# Minibinder design against serine 3-dehydrogenase

The target is serine 3-dehydrogenase from Enterobacterales.

Target sequence: MMKRVLITGASSGIGKQLALDYFAEGWQVIACGRDETRLVQLSTQCPSIEIRRFDMTDLAATREALAQCQADLVILCAGTCEYLDNGVVDAERVARVLNTNLLGPVNCLDAIFNSHGHQTV

Starting binder: QKEPAEEVKEASKKYGASSIIAAEVKDKKGKIIKVIYVLQSKDKKDNPIANLAFSLIEKLLNNL

Here is the predicted structure of the unmutated complex.
Amino acid sequence: MMKRVLITGASSGIGKQLALDYFAEGWQVIACGRDETRLVQLSTQCPSIEIRRFDMTDLAATREALAQCQADLVILCAGTCEYLDNGVVDAERVARVLNTNLLGPVNCLDAIFNSHGHQTV
Amino acid sequence: QKEPAEEVKEASKKYGASSIIAAEVKDKKGKIIKVIYVLQSKDKKDNPIANLAFSLIEKLLNNL
């Protein structure tokens, strides 16, 4: 039985390390992220890793990339996160943090839960 | 929520995830067909906006 894992945020950080670990454990890995160069480097290092490049903050792209996903295990890792400066309210930075850390994962959940066409959790 | 798979839990400890949300997708008969984990890195634990985002995802999943 082939086990399939889809990992977002897989081009760097904890997501990349998980992709490498699951590959070493014999899983079919689907590595997702925005950074095509880093994803290609990952697939060059581990040739059977499938890459899917998309911006998870784009709902339509996320639905397209994750429709037909037949992963048994899905791991959602947010990408890099901007730090907030003490004493400064920066609306644009707050918006970027929310987009990456909230809306991106929600877009992924939308695509994943709806890909089977049936009951919610 | 369900406990993370042992492999995800071990890797999360090794690579410093601060929080994990688990969710299950079930078919019409109640069989688990997919498991989902949402991970937050320890790097982000001091970012209050990122922490809020993670909490909202958890509330969303619990309300399904």

All structures and binding effects here are computed rather than measured, so they may be mistaken.

## 1. K28->E

The predicted affinity conferred by K28->E matches that of the parent, the best design so far. This binder loop lysine only grazes target H118, and glutamate makes no lasting contact, so little is at stake.

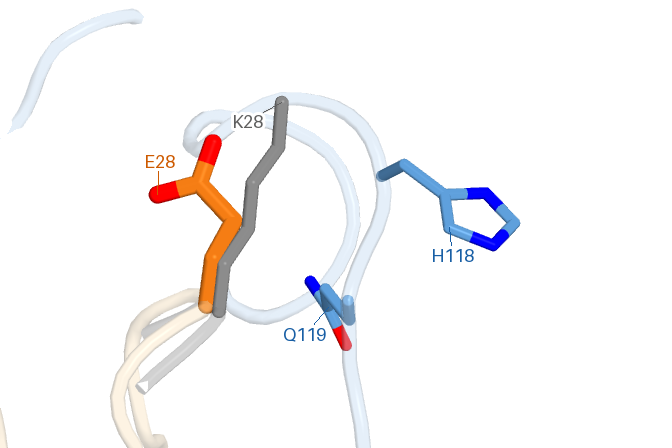
K28->E near target H118 and Q119, with the old side chain gray, the new one orange and target residues blue. These views use one predicted model apiece and draw its polar contacts as dashes; the text follows the consensus of the predictions, so the two can differ.

## 2. K28->S and K34->R

Carrying K28->S and K34->R, the binder is predicted to bind like the parent. S28 makes no steady contact. On the second strand, R34 adds a hydrogen bond to the target's C69 backbone but gives up I112 and H116, possibly an even trade.

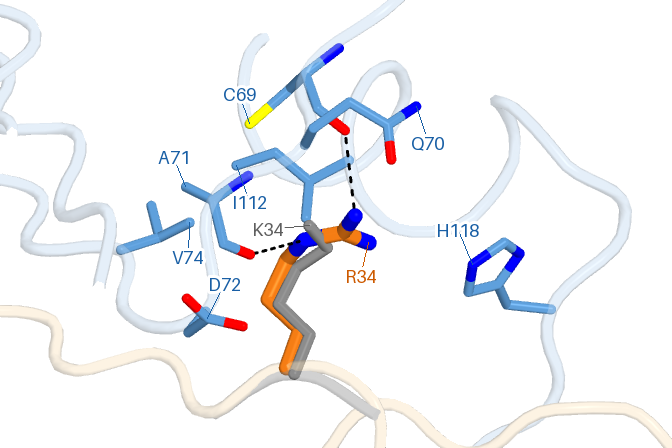
K34->R with target C69, A71, V74 and I112.

## 3. D27->S

The change is D27->S, and predicted binding is unaltered. Either loop residue just brushes target Q119. Binder K34 and K44 lose some hydrogen bonds while K45 reaches target Y83, with no apparent net effect.

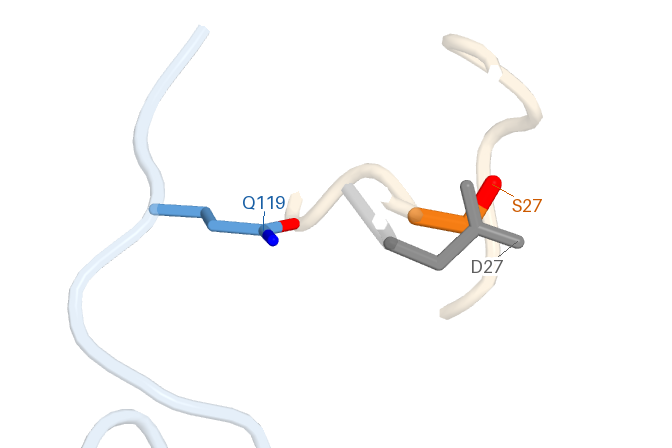
D27->S beside target Q119.

## 4. A11->E and L56->Y

The computed affinity with A11->E and L56->Y is level with the parent's. In the first helix, E11 loses alanine's contact with target L18 and sits near the like-charged D21, surprisingly without evident cost. Y56 covers target L102 as leucine does.

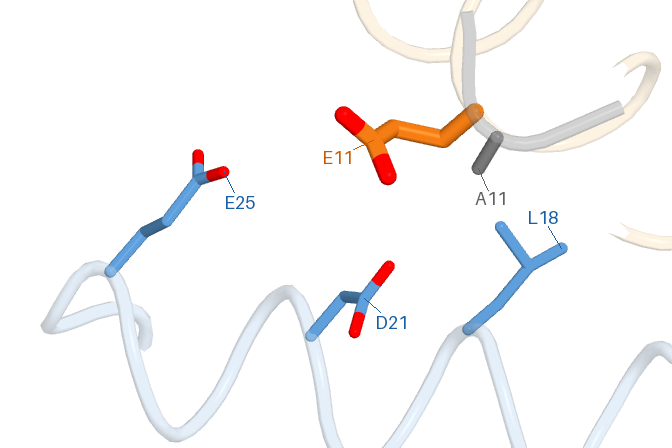
A11->E with target L18, D21 and E25.

## 5. L39->T and K44->P

Carrying L39->T and K44->P, the binder is expected to bind worse than the parent. T39 extends backbone pairing to target A78 but loses leucine's packing against I75 and C77. In the following loop, proline drops lysine's hydrogen bonds to target A78, G79 and N101. Either loss could be responsible.

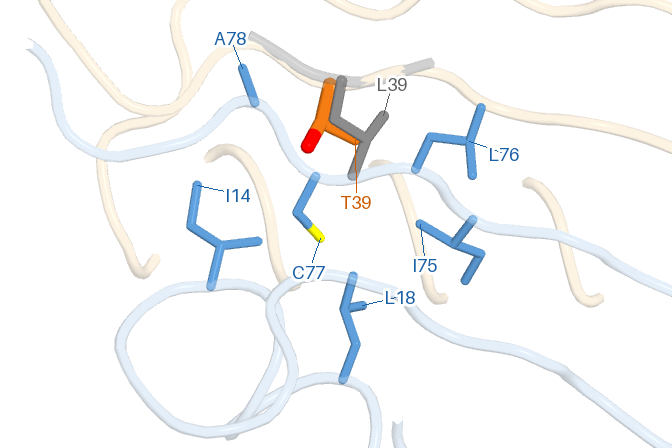
L39->T with target I75, L76, C77 and A78.

## 6. I49->V

The binder receives I49->V, and modelled binding stays about the same. From the second helix, valine still reaches target L84, V94, V97 and L98, so this hydrophobic patch seems not to need the extra methyl group.

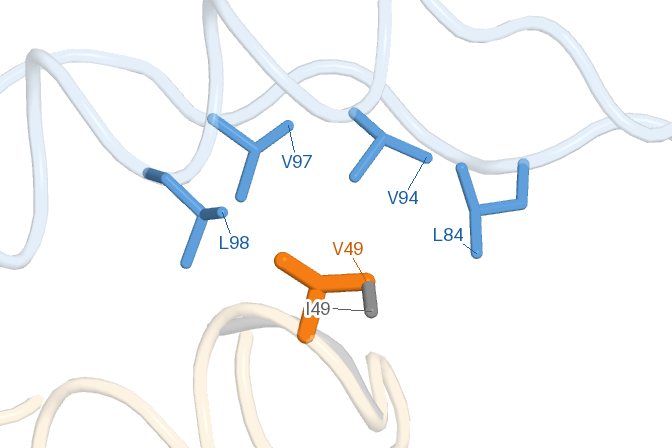
I49->V among target L84, V94, V97 and L98.

## 7. P4->I

The predicted affinity conferred by P4->I exceeds the parent's. Proline in the first helix has no stable contact, whereas isoleucine lies against target L73, which binder V35 stops touching. The new hydrophobic contact probably helps anchor the helix. This mutant becomes the parent.

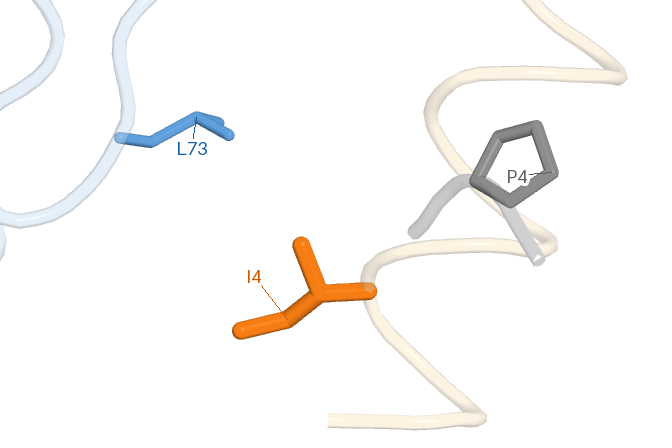
P4->I beside target L73, with the old binder laid onto the new pose.

## 8. K26->N and Y37->W

With K26->N and Y37->W, the binder is predicted to bind less well than the parent. N26, on the first strand, loses a faint contact with target T120. W37 keeps tyrosine's backbone pairing and contact with target L73, but binder I36 leaves target V74. The larger ring may crowd the paired strands, though neither change is isolated.

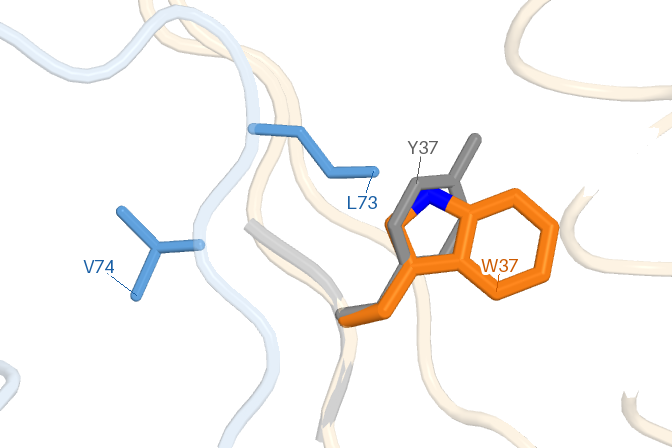
Y37->W with target L73 and V74.

## 9. K34->M and Y37->I

The changes are K34->M and Y37->I, and the predicted outcome is an improvement. M34 gives up hydrogen bonds to the target backbone but stays against V74 and I112, which suit an uncharged chain. I37, whose branched shape favors strands, keeps the backbone pairing and moves from target L73 to I75. Either could supply the gain, and both are carried forward.

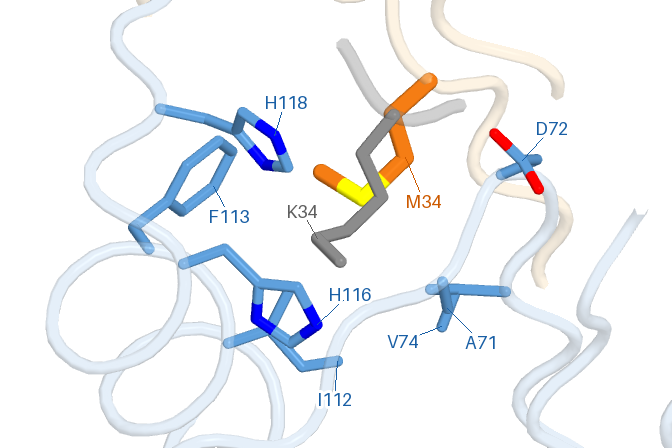
K34->M with target A71, V74, I112 and H116.

## 10. D43->E

The modelled affinity conferred by D43->E equals the parent's. Aspartate has no steady partner in this parent, and the longer glutamate only skims target Y83, so this loop side chain appears to contribute little.

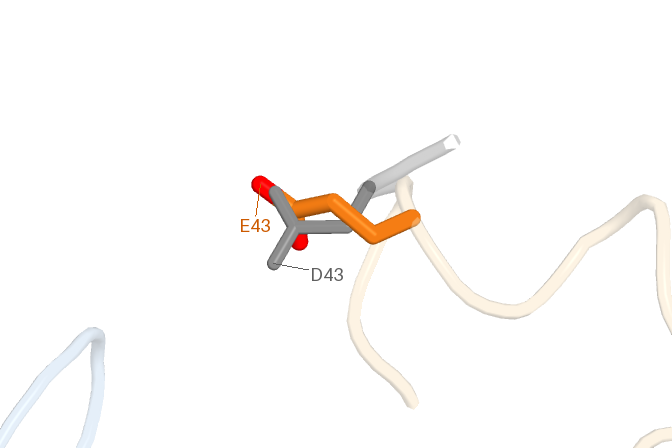
D43->E, with no target residue close enough to be drawn.

## 11. Y15->L and I37->L

Carrying Y15->L and I37->L, the binder has weaker predicted binding than the parent. L15, in the first helix, cannot keep tyrosine's hydrogen bond to target D21. The pose shifts: L37 pairs with target L76 and A78 instead of V74 and L76, and binder V35 unpairs from target D72. Both the lost polar anchor and the slipped strand are plausible causes.

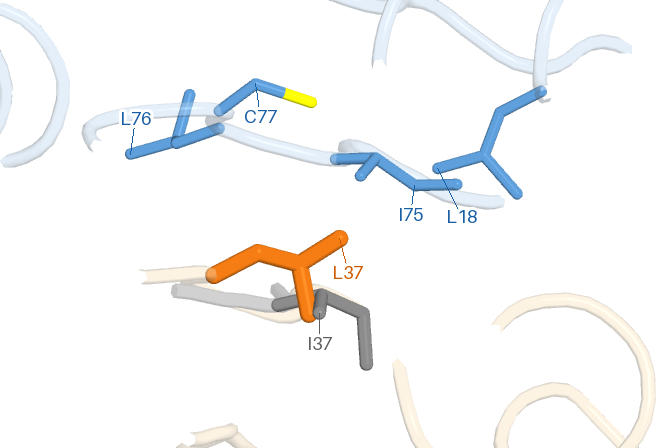
I37->L with target I75, L76 and C77, the old binder laid onto the new pose.

## 12. A53->Q

The change is A53->Q, and predicted binding declines sharply. Alanine in the second helix fits against target N101 and L102. Glutamine hydrogen-bonds to the target's V97 backbone, but binder N47 and P48 lose target L84, and I49 loses V97. The longer side chain probably props open a close-fitting surface.

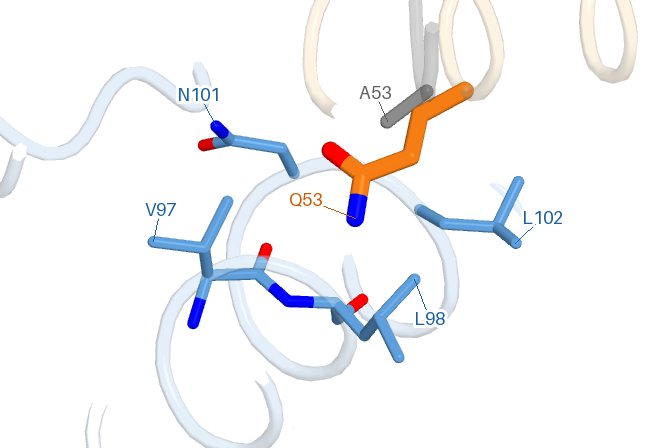
A53->Q among target V97, L98, N101 and L102.

## 13. V38->A and L61->F

The computed affinity with V38->A and L61->F is about that of the parent. A38 loosens contact with target L76, and F61, in the second helix, with L109. Binder I36 and L60 pick up target V74 and L109 respectively, which may compensate.

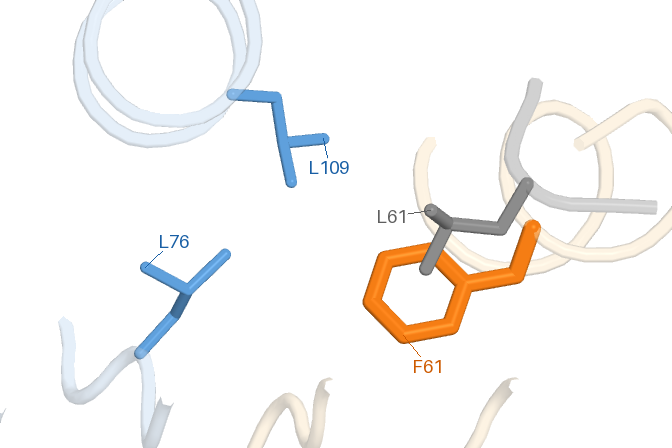
L61->F with target L76 and L109.

## 14. G16->I and L61->W

Carrying G16->I and L61->W, the binder is predicted to bind far worse than the parent. I16 loses glycine's light touch on target I14 and may strain the loop. W61 reaches target L109 and F113, but binder I36 loses L109, and V8 and Y15 lose target L73 and D21. Loop strain or tryptophan's bulk could be at fault.

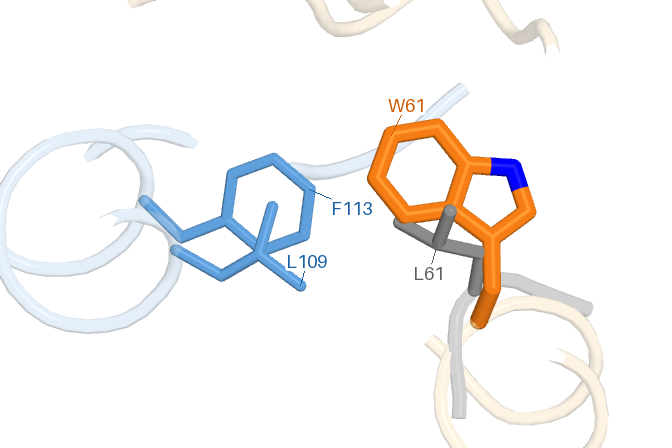
L61->W against target L109 and F113.

## 15. A11->K and I57->L

The binder receives A11->K and I57->L, and modelled binding improves. Where alanine hardly reaches target L18, lysine lies along L18 and Y22 and forms salt bridges with D21 and E25. L57, in the second helix, keeps isoleucine's contacts with target L102 and P105. The new contacts point to K11, although it is not tested alone. Both changes enter the parent.

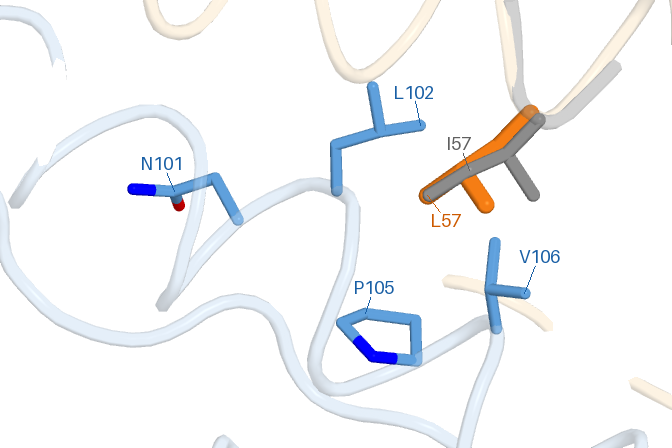
I57->L with target N101, L102, P105 and V106.

## 16. S12->A and Y15->H

The predicted affinity conferred by S12->A and Y15->H matches the parent's. Position 12 is marginal to the interface either way. H15 keeps tyrosine's contacts with target I14, Q17 and L18 and its hydrogen bond to D21, suggesting that either polar ring serves.

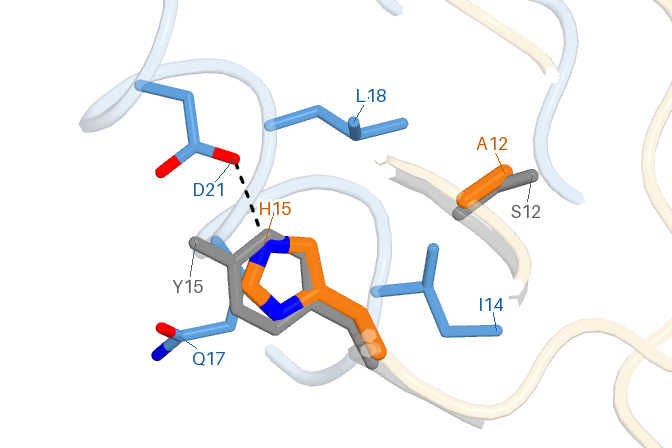
Y15->H and S12->A with target I14, Q17, L18 and D21.

## 17. K11->Y and V35->K

With K11->Y and V35->K, the binder is expected to bind much less well than the parent. Y11 hydrogen-bonds to target Y22 but forfeits the salt bridges. K35 keeps its backbone pairing yet loses target L73, as do binder I4 and V8. Both the charge pairing and the hydrophobic cluster suffer, so their effects cannot be separated.

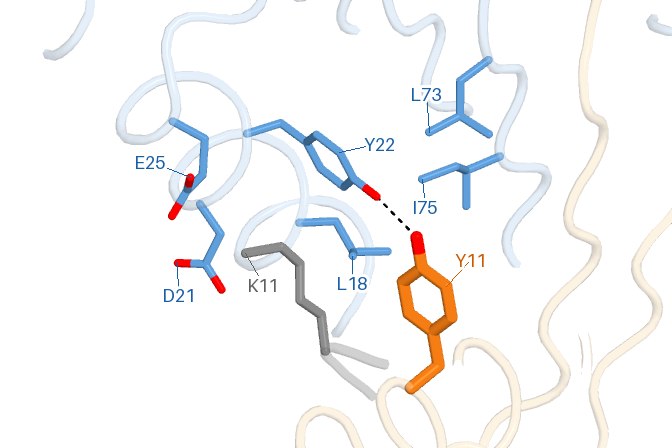
K11->Y with target L18, D21, Y22 and E25.

## 18. V8->D and V25->S

The changes are V8->D and V25->S, and the predicted outcome is a steep decline. D8 abandons target L73 and I75 for a hydrogen bond to Y22. S25, on the first strand, still touches target F113, but the pose shifts and binder M34 loses target V74, I112 and F113. Polar groups probably suit these hydrophobic surfaces poorly, though either change could dominate.

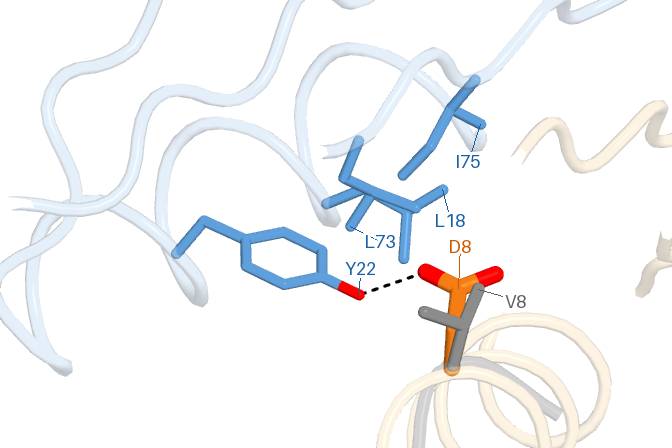
V8->D with target L18, Y22, L73 and I75.

## Resulting design

The best design is mutant 15, which carries P4->I, A11->K, K34->M, Y37->I and I57->L. It is predicted to bind far better than the starting binder, with a confidently modelled interface.

Final binder: QKEIAEEVKEKSKKYGASSIIAAEVKDKKGKIIMVIIVLQSKDKKDNPIANLAFSLLEKLLNNL

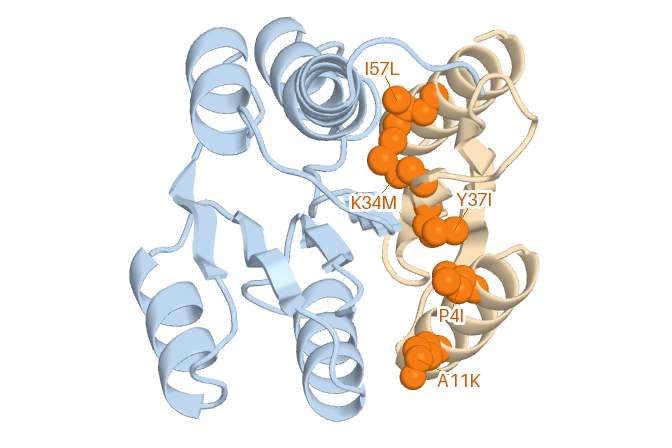
The final complex, with the target pale blue, the binder pale orange and side chains that differ from the start as orange spheres.

## What this target wants

The predictions favor a binder strand that pairs through positions 35, 37 and 39 with the backbone of target D72, V74 and L76. Its side chains are best hydrophobic: M34 toward target V74 and I112, V35 toward L73, and I37 and L39 toward I75.

In the first helix, they favor aliphatic residues at 4 and 8 over target L73 and I75, lysine at 11 facing D21 and E25, and a hydrogen-bonding ring at 15 beside D21. The second helix does best with a small residue at 53 and hydrophobic ones at 49, 57 and 61, covering the target from V94 to L109. Loop positions 27, 28 and 43 tolerate the substitutions tried.

The clearest thing to avoid is a long polar side chain at 53. Paired changes also argue, less directly, against charge at 8 or 35, polar residues at 25 or 39, tryptophan at 37 or 61, leucine at 15 or 37, tyrosine at 11, proline at 44 and replacing G16 with isoleucine.